Reshaping an antibody Fv against the silencing factor RsfS

The site on ribosomal silencing factor RsfS from Alloprevotella tannerae poses a problem of shape and polarity. Small alanines lie among bulky aromatic rings and flexible methionines, so a binder must cover an uneven, oily surface while accommodating the polar groups scattered through it.

Target sequence: MNSTPEIVNTIVQGMQEKKAFDVTIVDLRKIDTAPAEYFVLCNAGSPQQVEAVAGSVSDETRKALNERPAAAAGLDNAQWVAMDYGTVMVHIFLPEMREFYALESLWEDAEIKEIPNQD

Starting Fv: VH: QVQLVQSGAEVKKPGSSVKVSCKASGYTFDKYSISWVRQAPGQGLEYLGIINIFFDETNYNEKFKGRVTITADKSTSTAYMELSSLRSEDTAVYYCARDPPIPMAYLDGFDVWGQGTMVTVSS VL: DVVMTQSPLSLPVTLGQPASISCRSSQSIKPTLLYNSLYWFQQRPGQSPRRLIYKISNRDSGVPDRFSGSGSGTDFTLKISRVEAEDVGVYYCMQDTEGPPTFGQGTKLEIK

Co-folded model of the target and the binder:
């Protein structure tokens, strides 16, 4: 059983491998009503890139940690993909979807950590 | 408050069509989906389909595919369900209900229901 | 499609006594963060369905604590610890995990 920090870090690596941007870790651990310990959010510039990022996250968590998501949604249209890793929820958006739904603001007291984009 | 208000009762002849409206208020309409469920007199609940408002995407129960059409009008915050080729078995109360967008399922689903629309199909 | 089978279909209960409604699914149901896998609804006479329970055991806002949900796999239960007059109605389970959402047949709760 892998630790939540290991899962988060591996998800971020998978996102970065396919050039996802605005990668953001939402720390929900101090919020009793939250559905997970962390959200890990990112943007991709096209549906094709959203799908590629989702596949990279799945591949990286499988290879490095032998972890698979318990569920995934949104793969058909790839405009917004969600992947459930138990304690961590992955969200991969087209930028307009990220802005419209604003998931990081659902819990005002969440701690936000932004990961610098790679070159 | 969050409300779904449906159009009034309809009496229809076999072979015709019916279109039921569901007007939403009290929330941002296109941030949610609208599902449709029916209940024949004295019977249980049966799912018809769903529309995701933002994506304008529908999914229908296979049983009704080809006869049901679900649409939405963002400018009026109104969803519609049209059932064609009506038969006496289609006599039921038709409900709309609010559902979260597909990837946001940890928001509550089927949390708000319309008051129902009785559709009677008789000769 | 997943078939949901409720028992009993008719449940007469004396006021103040407990009631228990069973729901069995044709396939294993596992909750995830993405899907509220099993619901319970109450439909009072002449009214729309009202959600009571989501994700097997979570009470909706405003639902009295005498209502509780439990279960796993294929077997799920709704319990009412002390039945009150306003509890009269039909109770439905529903799964929303696999294929279209599907409902149990309903259990009609009546006061003896």
């Amino acid at each position: 059983m892998n630790s939540t920090p290991e899962i988060v870090n591996t998800i971020v690596q998978g996102m970065q491998e396919k050039k996802a941007f605005d990668v953001t870790i939402v720390d929900l651990r101090k919020i009793d009503t939250a559905p997970a310990e962390y959200f890990v959010l990112c943007n991709a510039g096209s549906p094709q890139q959203v799908e590629a990022v989702a596949g990279s996250v799945s591949d990286e968590t499988r290879k490095a940690l032998n972890e698979r998501p318990a569920a995934a949604a949104g793969l058909d249209n790839a405009q917004w993909v969600a992947m459930d890793y138990g304690t961590v929820m992955v969200h991969i958006f087209l930028p307009e979807m990220r802005e419209f739904y604003a998931l990081e603001s659902l819990w005002e007291d969440a701690e936000i950590k932004e990961i610098p984009n790679q070159d | 408050q969050v409300q779904l208000v449906q159009s009034g009762a309809e009496v229809k002849k076999p072979g015709s069509s019916v279109k039921v409206s569901c007007k939403a208020s009290g929330y941002t309409f296109d941030k949610y989906s609208i599902s449709w469920v029916r209940q024949a007199p004295g019977q249980g609940l049966e799912y018809l389909g769903i529309i995701n408002i933002f994506f304008d995407e529908t999914n229908y129960n296979e049983k009704f595919k080809g006869r049901v059409t679900i649409t939405a009008d963002k400018s009026t915050s109104t969803a519609y369900m049209e059932l064609s080729s009506l038969r006496s078995e289609d006599t039921a109360v038709y409900y709309c209900a609010r559902d979260p967008p597909i990837p946001m399922a940890y928001l509550d689903g089927f949390d708000v229901w319309g008051q129902g629309t009785m559709v009677t199909v008789s000769s | 499609d997943v078939v949901m089978t409720q028992s009993p279909l008719s449940l007469p209960v004396t006021l103040g006594q407990p009631a228990s409604i069973s729901c069995r699914s044709s396939q294993s149901i596992k909750p995830t963060l993405l899907y509220n896998s099993l619901y319970w609804f109450q439909q009072r006479p002449g009214q729309s369905p009202r959600r009571l329970i989501y994700k097997i055991s979570n009470r909706d806002s405003g639902v009295p604590d005498r209502f509780s949900g439990s279960g796993s796999g294929t077997d799920f239960t709704l319990k009412i610890s002390r039945v009150e007059a306003e509890d009269v109605g039909v109770y439905y389970c529903m799964q929303d995990t696999e294929g279209p959402p599907t409902f149990g047949q309903g259990t009609k709760l009546e006061i003896k």

All structures and binding effects described here are computed predictions, not laboratory measurements. HC and LC mark the binder's heavy and light chains, and residues are numbered sequentially along each chain rather than by an antibody scheme. Each variant is built on and compared with the template, the best design so far.

1. If HC F54->V and HC M104->F are introduced, binding is predicted to weaken. In the template, HC F54 in CDR-H2 rests against target M97 and F100, while HC M104 in CDR-H3 meets target W80, Y101 and L103. The variant has no reliable bound structure, and neither mutation can be blamed alone. Both are dropped.

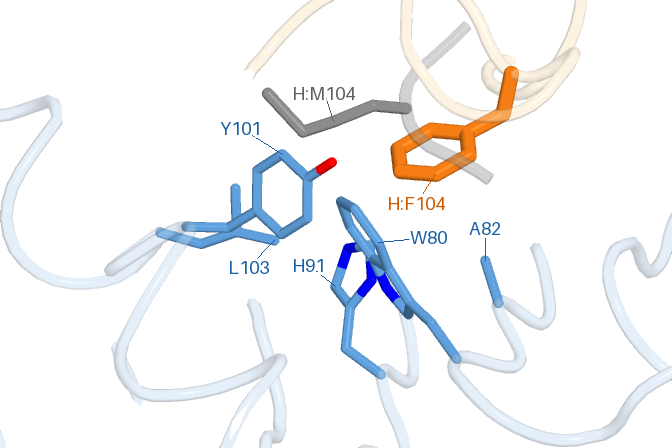
HC M104->F near target W80, Y101 and L103, with the old side chain gray, the new one orange and target residues blue. Each close-up shows one of several predicted models, with close polar atoms joined by dashes; a bond that most other predictions lack is treated as absent in the text.

2. For the variant with HC K31->E, HC P103->L and LC L34->I, predicted binding strength shrinks sharply. HC K31 normally lies against target F100 and Y101 and hydrogen bonds to the F100 backbone. HC P103 touches target W80, and LC L34 covers an alanine-rich patch. Reversing the lysine's charge could cost its hydrogen bond, but no dependable pose confirms this. The template stands.

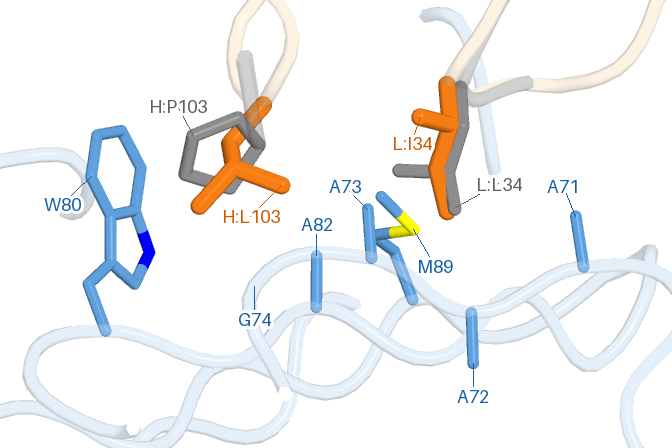
LC L34->I and HC P103->L with target A71, A72, W80, A82 and M89.

3. Should the binder carry LC L33->F, its affinity is expected to fall steeply. This CDR-L1 leucine fits against target P35, D84 and M89 and makes a backbone hydrogen bond to D84. The variant cannot be placed with confidence, but a rigid ring may fit this spot poorly despite being hydrophobic. Leucine stays.

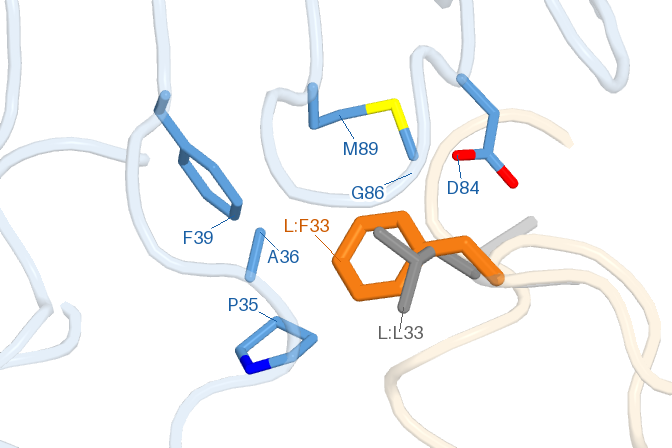
LC L33->F with target P35, D84 and M89.

4. If LC L34->I is introduced, predicted binding stays about the same. Isoleucine keeps the leucine's contacts with target strand residues A71, A72, A82, D84 and M89, and also reaches A73. The patch seems to accept either branching pattern at this size, and the added contact brings no clear benefit. The template keeps leucine.

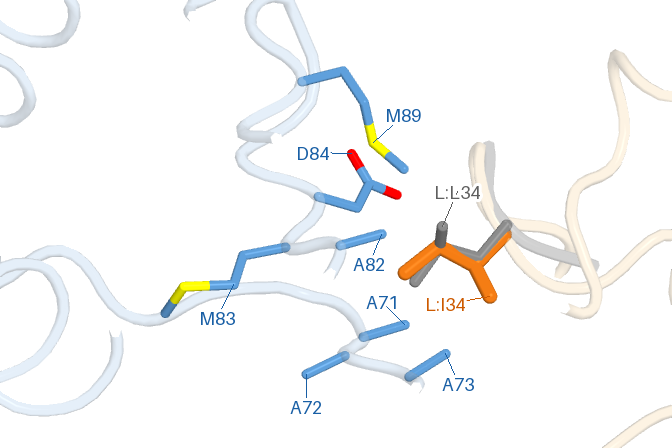
LC L34->I with target A71, A72, A73, A82, D84 and M89.

5. For the LC L34->F variant, computed binding strength drops greatly. The leucine's fit over the target alanines gives way to no trustworthy pose, and the mutation is discarded. Since isoleucine is tolerated, size or shape is the likely problem: alanines cannot bend aside, so a larger group may hold the whole loop away.

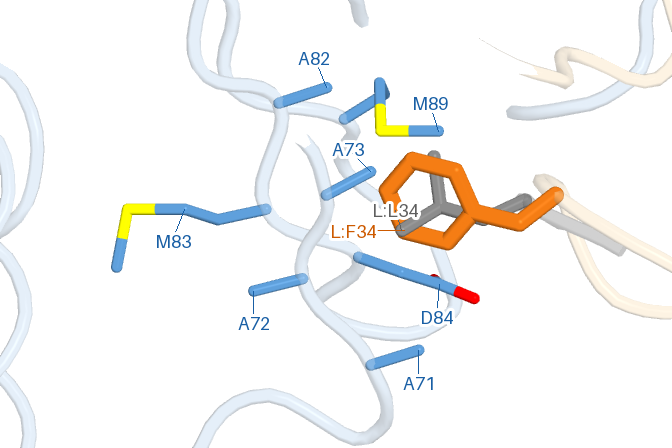
LC L34->F with target A71, A72, A82 and M89.

6. Should the binder carry HC E57->G and LC L33->R, its predicted affinity falls. Glycine removes the side chain of a residue that hydrogen bonds to target N77. Arginine brings a charge near target D84, but also into the nonpolar surroundings of P35 and M89. Either change could hurt, and the uncertain pose cannot separate them. Neither is kept.

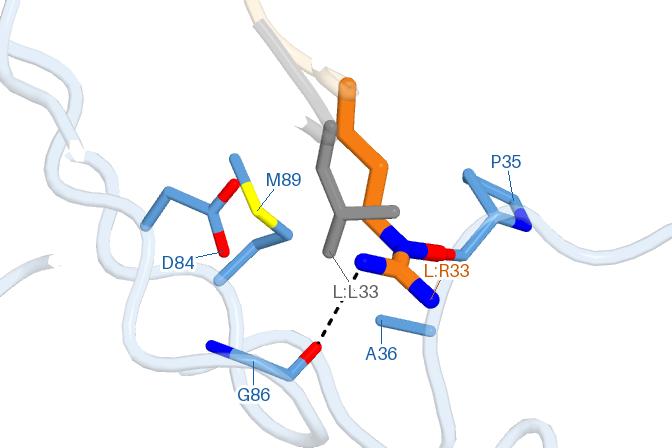
LC L33->R with target P35, D84 and M89.

7. If HC P103->M, HC M104->I and HC A105->H are introduced, binding is predicted to improve. Where proline touches only target W80, HC M103 also reaches A73 and A82. HC I104 keeps target W80 and L103 but loses Y101, HC H105 makes no lasting contact, and nearby HC I102 now meets target A73. The long, flexible methionine plausibly covers more nonpolar surface, though its share is not isolated. All three mutations enter the template.

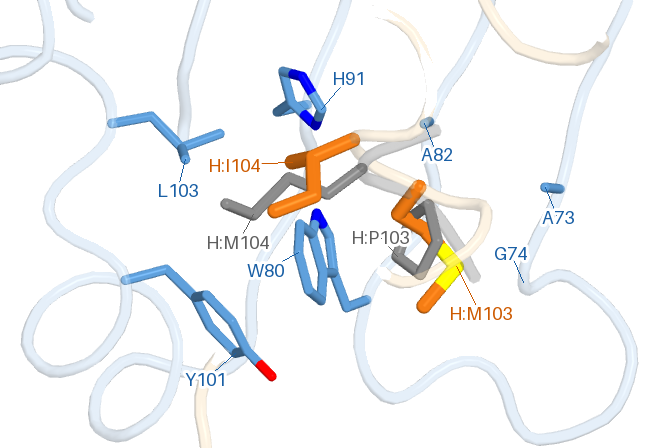
HC P103->M and HC M104->I with target A73, W80, A82, Y101 and L103.

8. For the LC T32->Y variant, modelled binding strength shrinks markedly. Threonine sits on target A70 and A71, whereas tyrosine only grazes D84. LC Y35 gains target P35, but LC L34 loses target A71, A72 and A82. The large ring appears to displace CDR-L1, showing how one mutation can undo a neighbour's packing. Threonine stays.

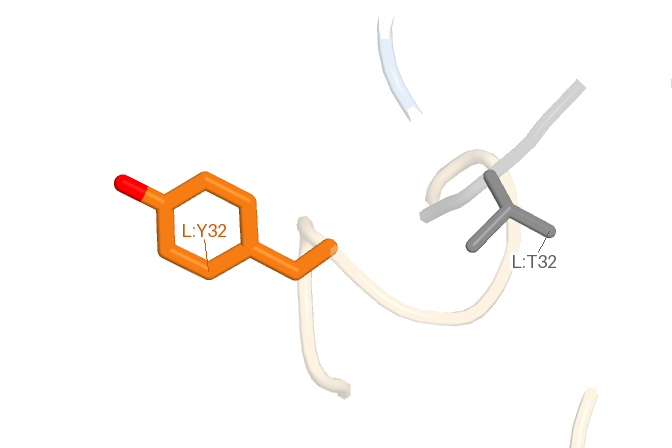
LC T32->Y, with the old binder laid onto the new pose and no target residue close enough to draw.

9. Should the binder carry HC F54->V and HC I102->P, its affinity is expected to rise. Valine keeps target M97 but gives up F100, and proline only brushes target A73. The gains lie elsewhere: HC K31 adds a backbone hydrogen bond to target Y101, HC M103 reaches target G74, and HC I104 meets target Y101. A smaller side chain and a stiffer loop may let their neighbours settle closer. The pair joins the template, although the same valine is part of the unsuccessful variant 1.

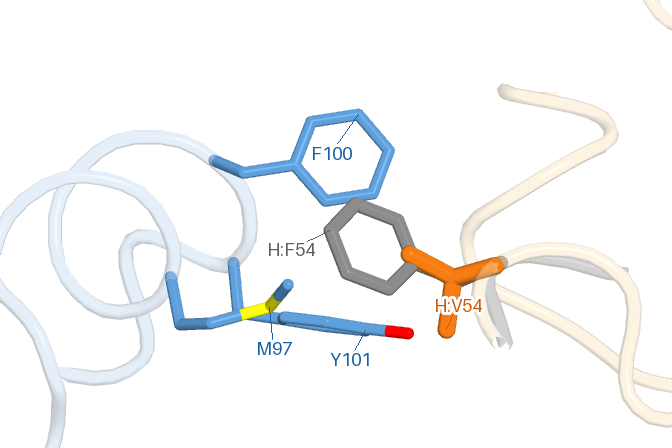
HC F54->V with target M97, F100 and Y101.

10. If HC F55->L, HC I104->W and HC Y106->L are introduced, predicted binding weakens greatly. HC L55 loses target Q79, HC W104 trades target L103 for L106, and HC P101 gains target Y101. HC L106 retains only target P35, giving up the tyrosine's packing with F39, M89 and H91 and its hydrogen bond to H91. That loss is a plausible cause, though not an isolated one. The template is unchanged.

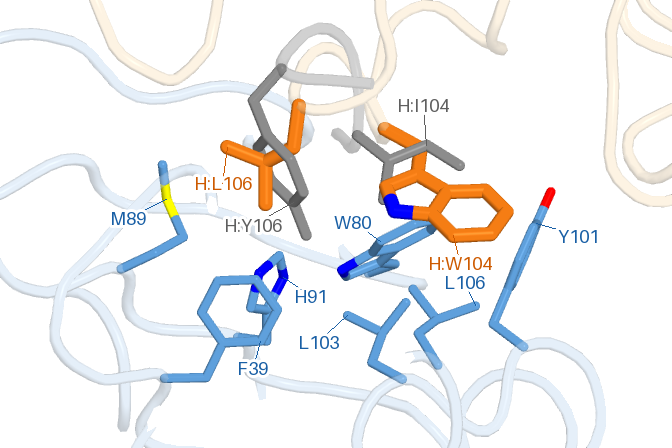
HC Y106->L and HC I104->W with target F39, W80, M89, H91 and L106.

11. For the variant with HC I104->F and HC F110->L, computed binding strength falls sharply. HC F104 keeps target W80 and L103 but exchanges Y101 for L106, while HC Y106 gains target W107. HC position 110 has no steady target contact in either form. The new ring may fit badly, or the leucine may undermine the loop's internal support. Both are dropped.

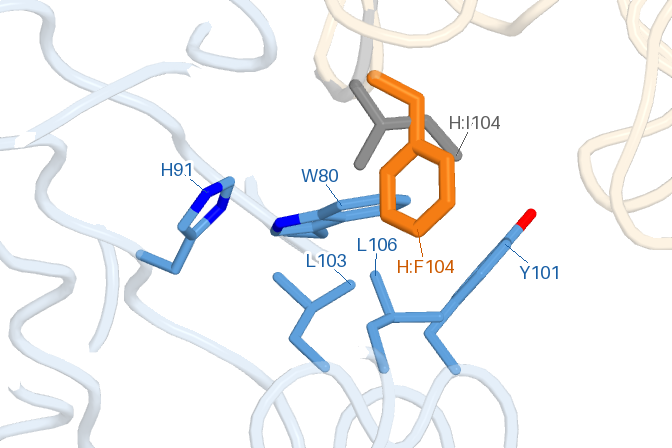
HC I104->F with target W80, Y101, L103 and L106.

12. Should the binder carry HC L107->I, its predicted affinity declines. Both side chains merely skim target L106, so the contacts do not explain the result. Branching closer to the backbone might alter the shape of CDR-H3. Leucine is retained.

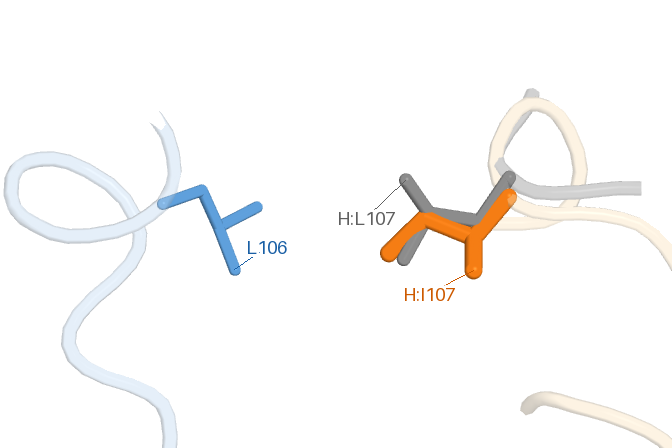
HC L107->I with target L106.

13. If HC N52->I is introduced, binding is predicted to improve. Neither residue makes steady contact with the target, yet HC F55 now reaches target W80 and LC L34 gains a backbone hydrogen bond to target D84. The effect seems indirect, perhaps through firmer nonpolar packing within CDR-H2 that adjusts how the Fv sits. This variant becomes the template.

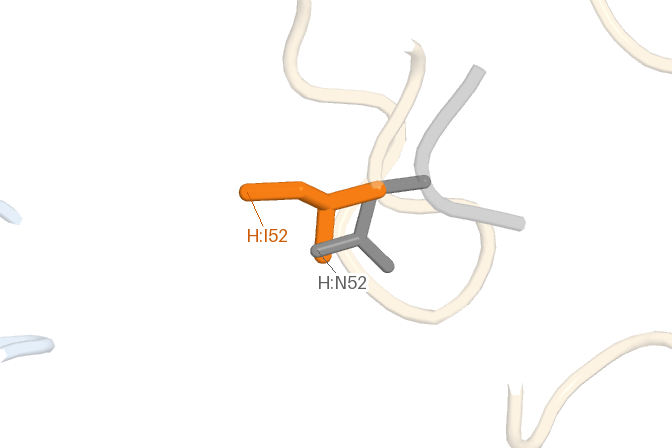
HC N52->I, with no target residue close enough to draw.

14. For the LC L33->F variant of this template, modelled binding strength shrinks greatly. Phenylalanine keeps target A36, G86 and M89 and the backbone hydrogen bond to D84, but swaps packing against D84 for P35. So modest a change hardly explains the large loss, although variant 3 also points to a poor fit for the ring. Leucine stays.

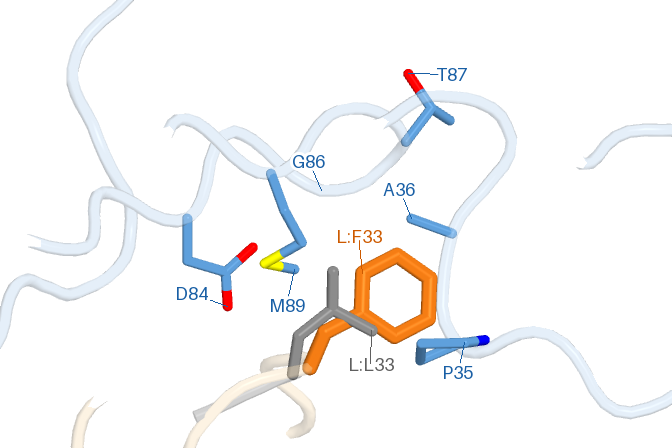
LC L33->F with target P35, A36, D84, G86 and M89.

15. Should the binder carry HC M103->F, LC L33->I and LC L34->F, its affinity is expected to fall steeply. In the template, HC M103 spans target A73, G74, W80 and A82, and both LC leucines make backbone hydrogen bonds to target D84. No credible pose emerges for the variant. LC L34->F, damaging alone in variant 5, may be sufficient cause, so the other two cannot be judged. None is kept.

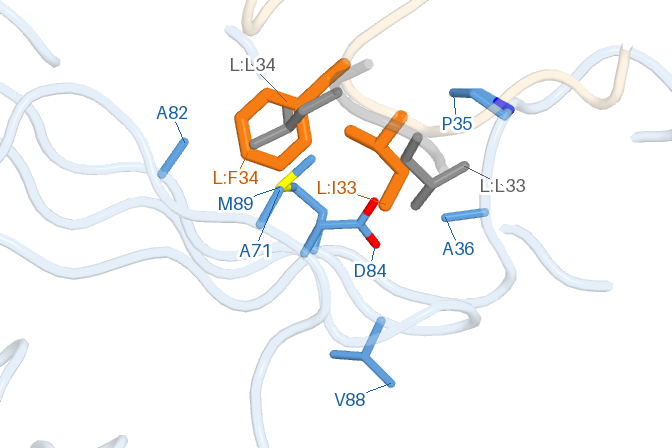
LC L34->F and LC L33->I with target P35, A71, A82, D84 and M89.

16. If HC F55->L and HC Y106->R are introduced, predicted binding weakens severely. HC F55 normally contacts target N77, Q79, W80 and M97, while HC Y106 lies among target P35, F39, M89 and H91. The new contacts are uncertain, but burying a charge in that largely nonpolar setting is probably costly. HC F55->L also appears in variant 10 and may share the blame. Both are rejected.

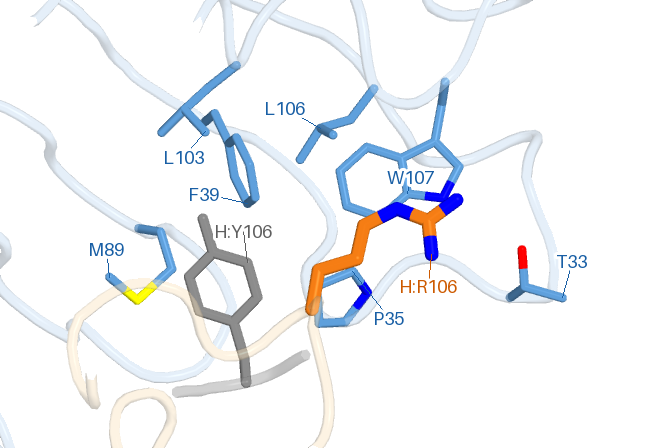
HC Y106->R, with the variant laid onto the earlier design's pose, near target P35, F39, M89 and W107.

The best design overall is variant 13, which is predicted to bind far better than the starting Fv and has a confidently modelled interface. It carries HC N52->I, F54->V, I102->P, P103->M, M104->I and A105->H, with the LC unchanged.

Final sequence: VH: QVQLVQSGAEVKKPGSSVKVSCKASGYTFDKYSISWVRQAPGQGLEYLGIIIIVFDETNYNEKFKGRVTITADKSTSTAYMELSSLRSEDTAVYYCARDPPPMIHYLDGFDVWGQGTMVTVSS VL: DVVMTQSPLSLPVTLGQPASISCRSSQSIKPTLLYNSLYWFQQRPGQSPRRLIYKISNRDSGVPDRFSGSGSGTDFTLKISRVEAEDVGVYYCMQDTEGPPTFGQGTKLEIK

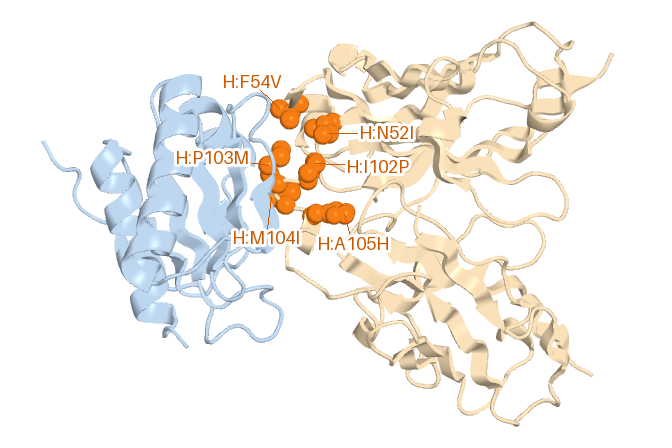
The final complex, with the target pale blue, the binder pale orange and side chains that differ from the start as orange spheres.

Against the target's strands, the predictions favor compact side chains in CDR-L1: threonine at LC 32, leucine at LC 33, and leucine or isoleucine at LC 34, with backbone hydrogen bonds to target D84. The clearest thing to avoid is an aromatic ring at any of these positions.

Around target W80, they favor aliphatic residues, with methionine at HC 103 and isoleucine at HC 104. Valine at HC 54 and proline at HC 102 accompany a further gain, though all four are supported only in combinations. Isoleucine at HC 52 helps by itself without steady target contact, and leucine is preferred to isoleucine at HC 107.

The favored designs also keep HC K31 against target F100 and Y101, HC E57 hydrogen bonded to target N77, the HC F55 ring beside target Q79 and M97, and HC Y106 both packing and hydrogen bonding at target H91. Variants that replace those two rings, or put a ring at HC 104, are consistently predicted to bind worse, although none of these changes is tested alone.